Side-chain preferences at a nanobody interface with Complexin-2

The surface that the nanobody covered on its target, a Bacillota protein annotated as Complexin-2, centred on a helix near the start of the chain. Alanines and glycines left the middle of this helix low and exposed. A second helix contributed nonpolar side chains on one side, and an acidic loop bearing a tryptophan and a histidine lay on the other.

The target sequence, possibly a single domain of the protein, was: MFYTMEEAAVLGGFLELYLDRDSVDPAVRERHRKFRQGLMRGALERADYEWAAATLGFLRPQWWPEHEDHRALENALLKTRTLASKKE

The starting nanobody was: QVQLVESGGGLVQAGGSLRLSCVVSGSISSTYIMGWYRQAPGKQRELVAAIFSSGFTLYVDSVKGRFTISKDNAKKTVYLQMNSLKPEDTADYFCNLRTFTRPPRNVWGQGTQVTVSS

Predicted starting complex, target first:
Amino acid sequence: MFYTMEEAAVLGGFLELYLDRDSVDPAVRERHRKFRQGLMRGALERADYEWAAATLGFLRPQWWPEHEDHRALENALLKTRTLASKKE
Amino acid sequence: QVQLVESGGGLVQAGGSLRLSCVVSGSISSTYIMGWYRQAPGKQRELVAAIFSSGFTLYVDSVKGRFTISKDNAKKTVYLQMNSLKPEDTADYFCNLRTFTRPPRNVWGQGTQVTVSS
């Protein structure tokens, strides 16, 4: 797993909070669940990191200043962006 | 207003099994993560298993295949089934509940000791 356990937990929780809702486009909900399954299995690919980087960037203002887990989320976002932009 | 009570720790021989329980009292939101952390003397507390309100789970590599986290929503209880225990699993085990809502919650139990003898 590229993420630490803490990073994976915080990442997964933020994504679930905002994206695992009936009001969210079903395609987005399903893409998020696929990402979560890849996270659980340690089987994320570059397209997953690209999706996650964009998605976290969109969601980031929701929790940025007051969330006690904000450092773990920032670290996860930085790691995600790095993997989304690199190869190999 | 939310409280977590762990139970099920104890002394067990290597290769043995234990089942930890964490009972939640009070109200929790529909979106949460519950986890089991452990802390051995002189080490940092580490998250070893987590279960999301959706049912997804995470495990640290050292416990994969040996530990299983599960929940019983009707009993408001989260379990950690620990099989094939090793001396290196010896630690204080803490149940944790966190939410990612506003305000966020981060609630800890008081811990239950697991000691695995060789």
């Amino acid at each position: 797993m590229f993420y630490t356990m803490e990073e994976a937990a915080v990442l997964g929780g933020f994504l679930e909070l905002y994206l695992d809702r009936d009001s969210v486009d079903p395609a987005v909900r399903e893409r998020h669940r696929k990402f979560r399954q890849g996270l659980m299995r340690g089987a994320l690919e570059r397209a997953d990191y690209e999706w996650a980087a964009a998605t976290l960037g969109f969601l980031r203002p929701q929790w940025w200043p007051e969330h006690e887990d904000h450092r773990a989320l920032e670290n996860a976002l930085l790691k995600t962006r790095t993997l989304a932009s690199k190869k190999e | 207003q939310v409280q977590l009570v762990e139970s099920g720790g104890g002394l067990v021989q290597a290769g043995g099994s234990l089942r930890l329980s964490c009972v939640v009292s009070g109200s929790i939101s529909s979106t949460y993560i519950m986890g089991w952390y452990r802390q051995a003397p002189g080490k940092q507390r580490e998250l070893v298993a987590a279960i999301f309100s959706s049912g997804f789970t995470l495990y640290v590599d050292s416990v994969k295949g040996r530990f299983t986290i599960s929940k019983d929503n009707a009993k408001k209880t989260v379990y950690l089934q620990m099989n094939s225990l090793k001396p290196e699993d010896t630690a204080d085990y803490f149940c944790n509940l966190r939410t990612f809502t506003r305000p966020p919650r981060n609630v800890w139990g008081q811990g239950t000791q697991v000691t695995v003898s060789s």

All structures and binding outcomes described here were predicted, not measured. Residues were numbered sequentially along each chain, without an antibody numbering scheme.

In the starting model, the binder's CDR1 and CDR2 lay along the first helix from target M5 to L17, with CDR2 extending to target L39 and M40. CDR3 touched both the first helix and the loop around target H67, E68 and D69. Each mutant was made from, and compared with, the best design up to that point, called the reference.

The L58N mutant was predicted to bind far less tightly than the reference. Binder L58, in CDR2, had rested among target M5, A8, A9, L39 and M40, bridging the helices. Asparagine is similar in size, but its amide would probably have lacked hydrogen-bond partners in this nonpolar patch. The mutant could not be placed reliably on the target.

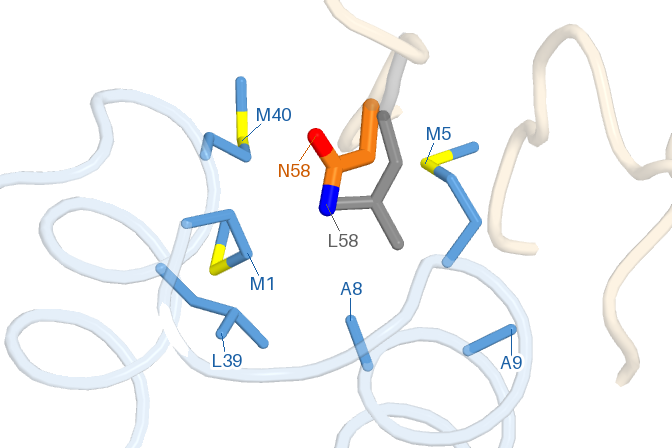
L58N is laid onto the earlier design's pose, with the old side chain in gray, the new one in orange and target residues including M5, A8, A9, L39 and M40 in blue. Only one of the repeated predictions is pictured each time, with dashes for its possible hydrogen bonds; a bond that most other predictions lack is treated as absent in the text.

For F52L, also in CDR2, the computed call was no real difference, and the reference stayed. The phenylalanine had covered target A9, G12 and G13, whereas leucine covered G12, G13 and E16. Glycines leave the helix backbone open to close packing, and either side chain apparently fitted against it.

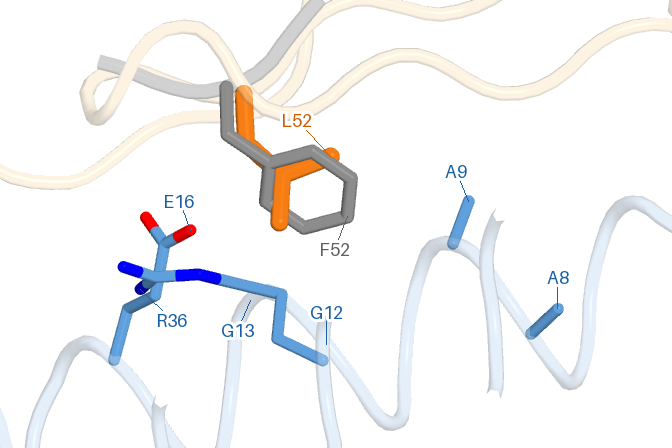
F52L is shown with target A9, G12, G13 and E16.

The predicted binding outlook for T101F was neutral. This CDR3 threonine had made no steady contact, and the new ring reached target L17. Meanwhile, binder S54 lost its backbone hydrogen bond to target E16. The added packing brought no evident net benefit and was not kept.

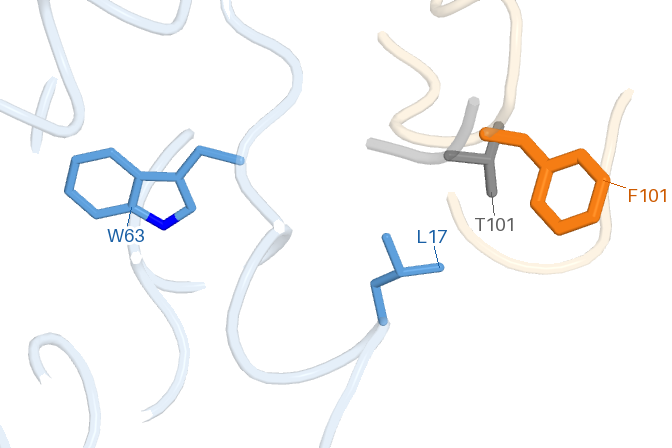
T101F is shown with target L17 and W63.

The F100T mutant was expected to bind much more weakly than the reference. Binder F100, in CDR3, had lain against target V10, G13 and F14, where the glycine leaves room for a broad ring. A short, branched threonine presumably could not fill that space, and no dependable complex emerged.

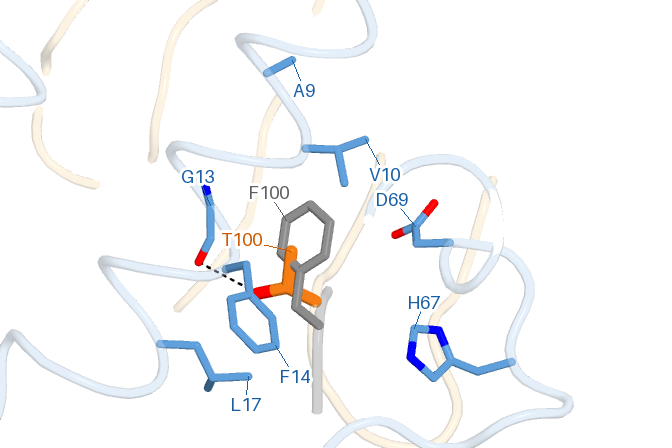
F100T is shown with target V10, G13, F14 and H67.

For F52N+R98H, the prediction was far worse binding, with no trustworthy placement of the binder. The first swap put a polar amide where a ring had covered target A9, G12 and G13. The second replaced the CDR3 arginine that paired with target E6 and D69 by a shorter, mostly uncharged histidine. Either or both could have caused the decline.

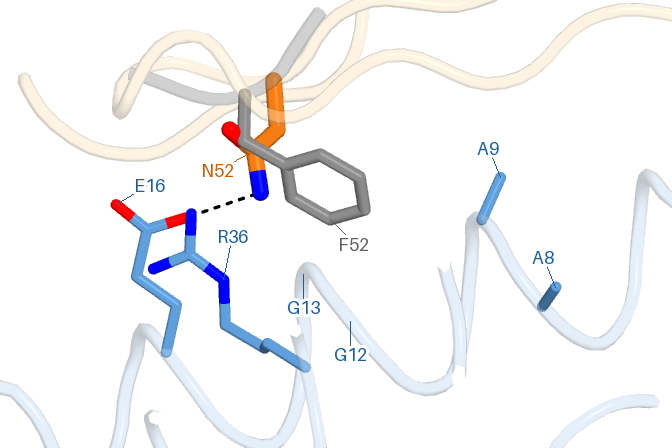
The F52N swap is shown with target A9, G12, G13 and E16.

The modelled outlook for F56P was strongly negative. Binder F56, in CDR2, had leaned on target R33, R36 and M40 in the second helix. Proline offers less surface and restricts the backbone, so it may have cost both packing and loop shape. The mutant's position was too uncertain to separate these effects.

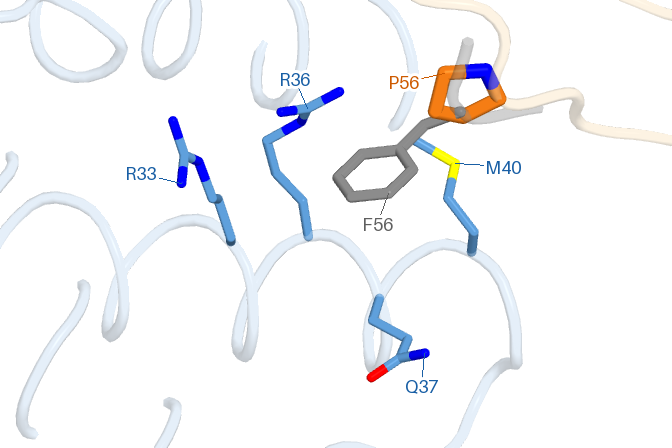
F56P is shown with target R33, R36, Q37 and M40.

The P104Y mutant was predicted to bind more tightly and became the reference. Tyrosine at this CDR3 position packed against target H67, as proline had. Elsewhere, binder T99 gained a backbone hydrogen bond to target H67, binder R102 a salt bridge to target E66, and binder K64 a hydrogen bond to the backbone of target M40. Replacing the rigid proline may have let CDR3 settle better against the target loop.

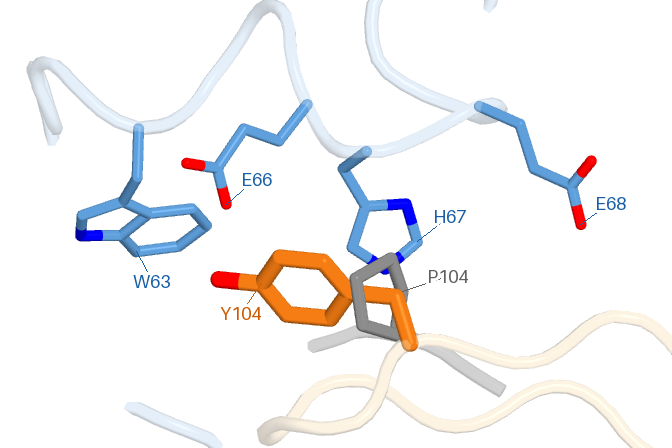
P104Y is shown with target W63, E66, H67 and E68.

For N106S, the computed call was little change, and asparagine was retained. Both side chains at this CDR3 position touched target E68 and hydrogen-bonded to it, suggesting that either small polar group sufficed. The bond from binder K64 to target M40 disappeared without evident cost.

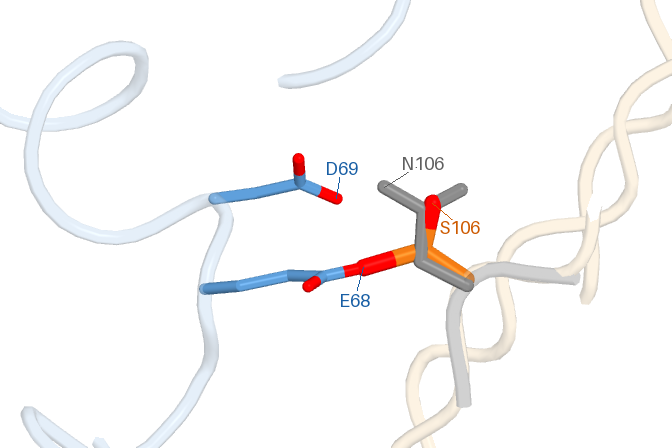
N106S is shown with target E68 and D69.

The predicted outlook for T101M was negative. In this reference, binder T101 only grazed target L17, and methionine packed against it. The contacts did not explain the decline, but neither methionine nor the earlier phenylalanine had profited from reaching that leucine.

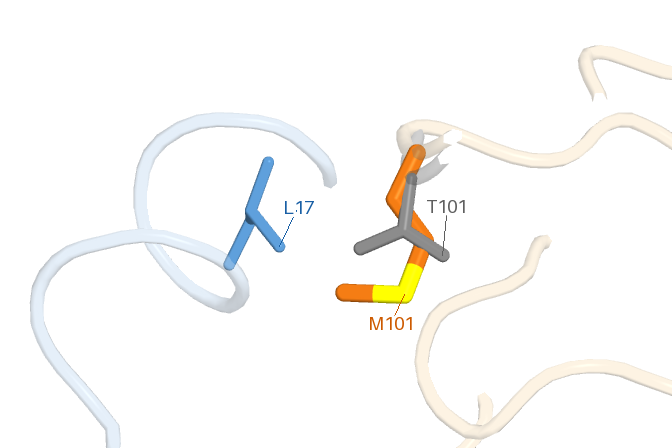
T101M is shown with target L17.

The Y104R mutant was modelled as binding far less tightly than the reference. Arginine formed a salt bridge with target D69 but gave up the packing against target H67. Binder T99 also lost its backbone hydrogen bond to that histidine, and binder F52 and K64 lost contacts with target E16 and M40, respectively. Charge pairing seemed a poor substitute for a close fit against the histidine.

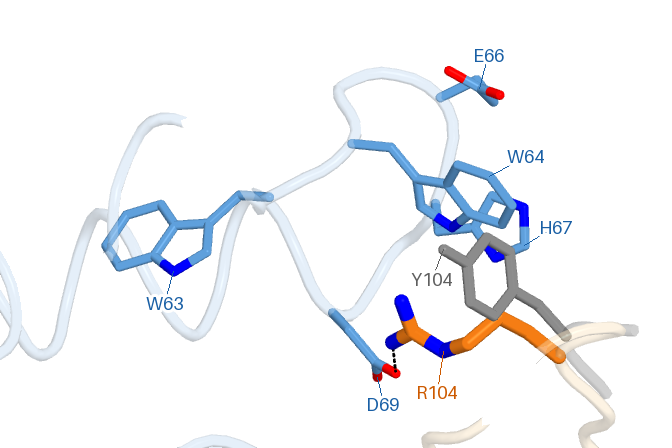
Y104R is shown with target W64, E66, H67 and D69.

For F52I, the computed call was much worse. Isoleucine still touched target G12 and G13 but no longer reached A9 or E16. Binder S54 and K64 lost hydrogen bonds to target R36 and M40, respectively, although binder F56 gained contact with target L39. Because leucine had been tolerated, shape was the likely problem: isoleucine branches next to the backbone and may have sat awkwardly on the flat helix face.

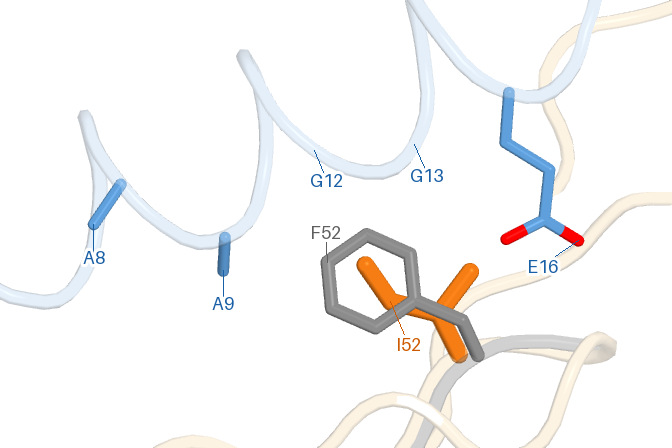
F52I is shown with target A9, G12, G13 and E16.

The expected outlook for I33P, in CDR1, was neutral, and the swap was not carried forward. Contact at this position moved from target A9 to G13. New backbone hydrogen bonds linked binder S53 to target E16 and binder Y104 to target E68, while binder T31 and F100 drew away from target L17 and V10, respectively. These and other shifts appeared to cancel out.

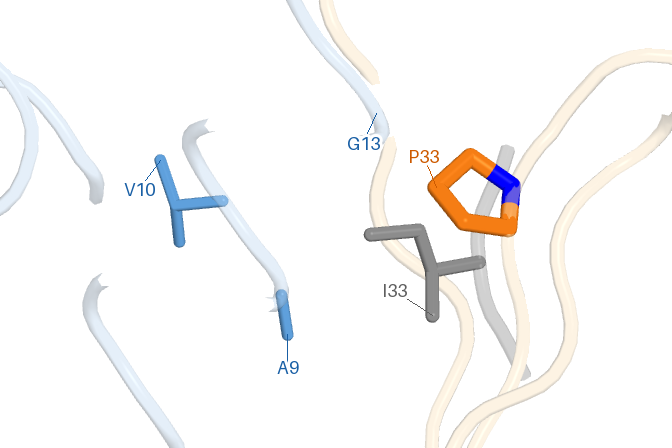
I33P is shown with target A9, V10 and G13.

The F100K mutant was predicted to bind far more weakly and yielded no reliable bound structure. The ring had been surrounded by target V10, G13, F14 and H67. Lysine is longer than the threonine tried earlier, but it likewise lacks a flat face, and it would have brought a charge into a largely nonpolar site.

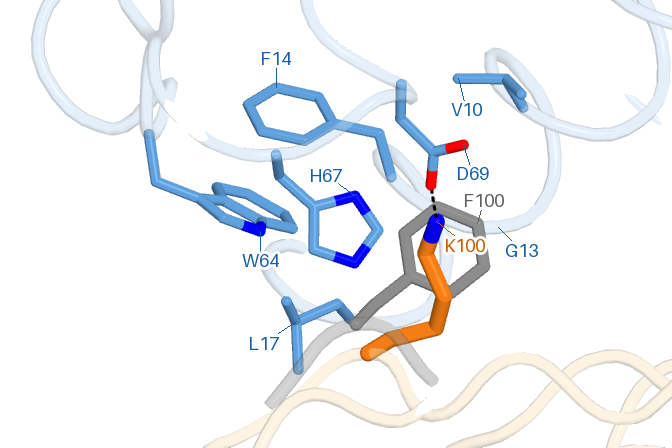
F100K is shown with target V10, G13, F14 and H67.

For Y32D+F100Y, the computed call was far worse, and the binding position remained unresolved. Binder Y32, in CDR1, had only brushed target E16, but an aspartate there could have been repelled by it. Tyrosine at binder position 100 kept the ring while adding a hydroxyl that might have been hard to bury. Neither swap was tested alone.

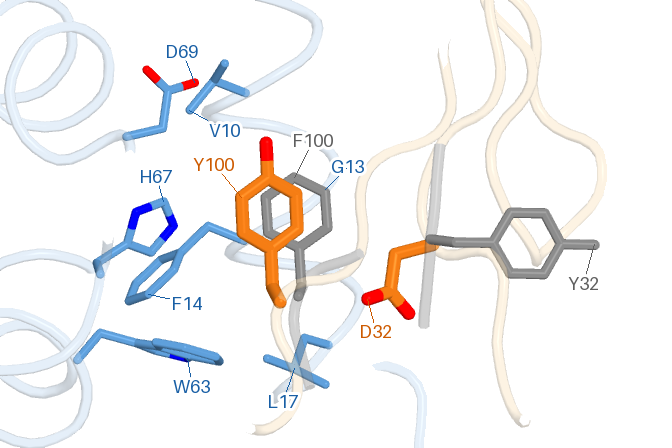
Y32D+F100Y is shown with target V10, G13, F14, L17 and H67.

The predicted outlook for I33R was positive, and this mutant, which also carried P104Y, became the reference. Isoleucine had packed against target A9, which arginine scarcely touched. Binder R98 lost its salt bridge to target E6, and binder F52 and F100 lost contact with target E16 and V10, respectively. The contacts therefore did not explain the gain, although extra positive charge may have suited the acidic surroundings.

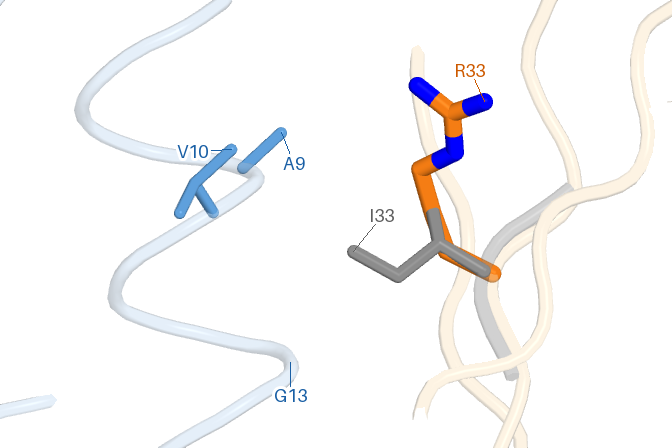
I33R is shown with target A9, V10 and G13.

The A50F+F52L mutant was expected to bind more tightly than the reference and replaced it. In CDR2, binder A50 had hardly reached target M5, whereas phenylalanine spread over M5, A8 and A9. Binder L52 gave up target A9 and covered G12, G13 and E16. Binder R33 now packed against target A9 and formed salt bridges with target E6 and D69, while the losses included the hydrogen bond from binder S53 to target E16. The earlier neutral result for F52L hinted that the new ring mattered, but the background had changed and the swaps may have worked together.

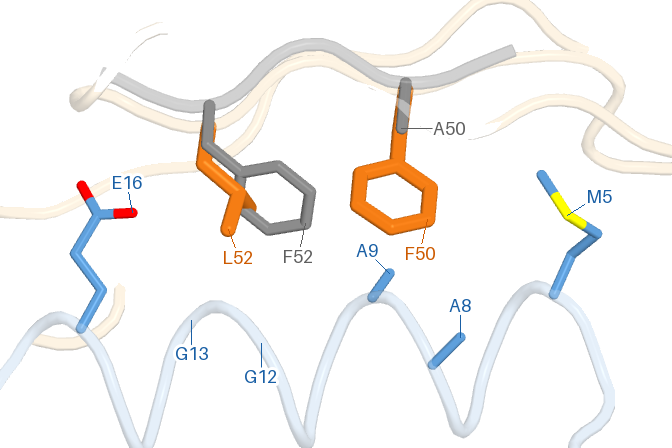
A50F+F52L is shown with target M5, A8, A9, G12, G13 and E16.

For S54D, the prediction was worse binding. This CDR2 serine had hydrogen-bonded to both target E16 and R36. Aspartate kept the backbone bond to the glutamate and formed a salt bridge with the arginine, but placed its negative charge near target E16 and D20. Binder R33 also lost its bridge to target D69, while binder R98 regained one to target E6. Repulsion probably outweighed the new pairings.

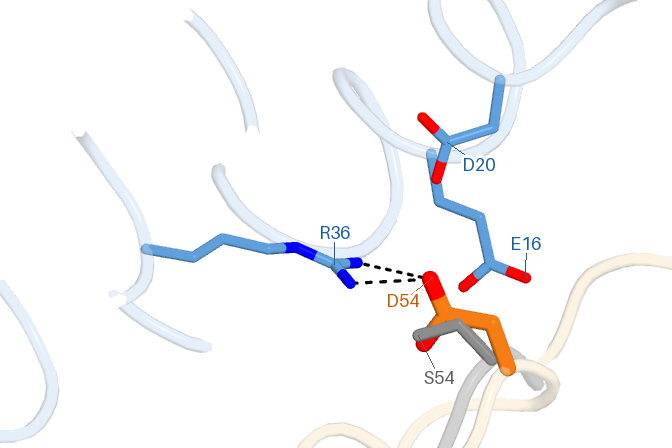
S54D is shown with target E16, D20 and R36.

The modelled outlook for L52Y+S53N was strongly negative. Tyrosine covered target A9, G12, G13 and E16 and hydrogen-bonded to the backbone of target A8, while binder position 53 remained marginal to the interface. Binder Y32 gained contacts, but binder T31, F50 and L58 lost theirs with target L17, A8 and M1, respectively. Crowding beside binder F50 was one possible cause, although the effects of the swaps could not be separated.

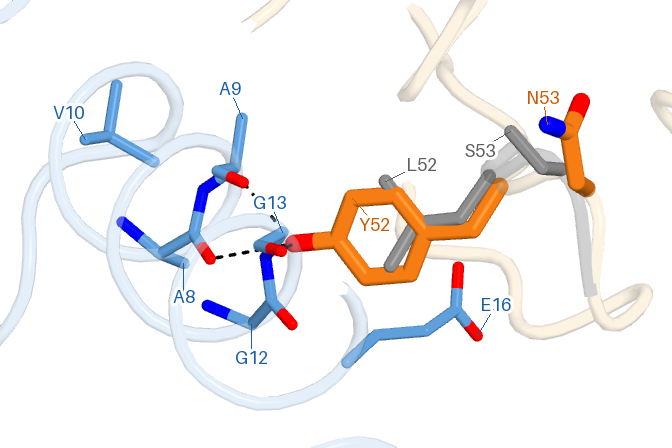
L52Y+S53N is shown with target A8, A9, G12, G13 and E16.

The Y104M mutant was predicted to bind about as tightly as the reference, so tyrosine stayed. Methionine preserved the packing against target W64 and H67 and also reached E68, while binder R33 lost its salt bridge to target D69. A large, uncharged side chain apparently served here without being aromatic.

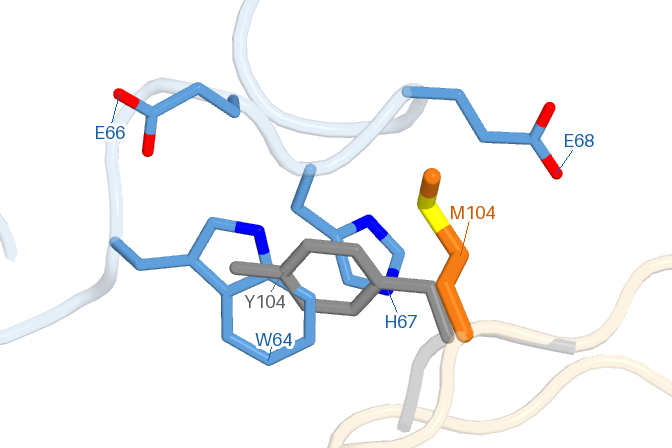
Y104M is shown with target W64, E66, H67 and E68.

The best design overall carried I33R+A50F+F52L+P104Y. It was predicted to bind far better than the starting nanobody, and its interface was modelled with confidence.

Its sequence was: QVQLVESGGGLVQAGGSLRLSCVVSGSISSTYRMGWYRQAPGKQRELVAFILSSGFTLYVDSVKGRFTISKDNAKKTVYLQMNSLKPEDTADYFCNLRTFTRPYRNVWGQGTQVTVSS

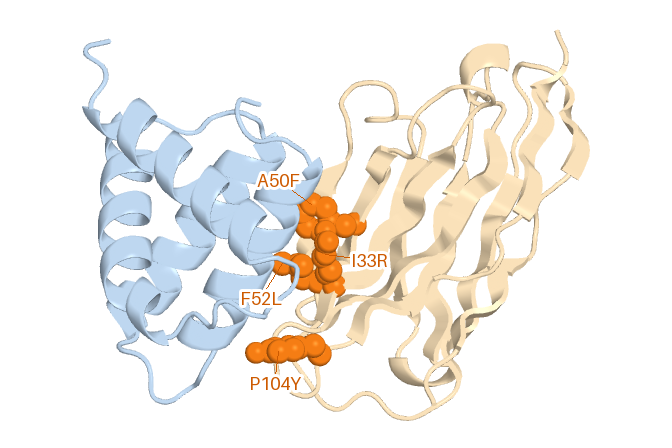
The whole final complex is shown with the target in pale blue, the binder in pale orange and the side chains that differ from the start as orange spheres.

Taken together, the predictions favored a closely fitted nonpolar cover for the target's helices. Binder F100 lay over target V10 and G13, binder F50 over target M5, A8 and A9, and binder F56 and L58 against target L39 and M40. Binder position 52 accepted leucine or phenylalanine over the target's glycines, though only leucine was shown to suit F50. At binder position 104, tyrosine or methionine fitted against target W64 and H67. Around this core, the favored design placed binder R33 and R98 by the acidic patch of target E6 and D69, with small, neutral hydrogen-bonding residues at binder positions 54 and 106.

The predictions argued against asparagine at binder position 58, proline at 56, isoleucine at 52, and short or charged replacements for F100. Tyrosine at 52 or 100 remained suspect, having appeared only in double mutants that fared badly, and enlarging position 101 offered no benefit. Aspartate at 54 and arginine at 104 were both disfavored despite forming salt bridges, which suggested avoiding a new charge wherever it would meet like charges or displace close packing.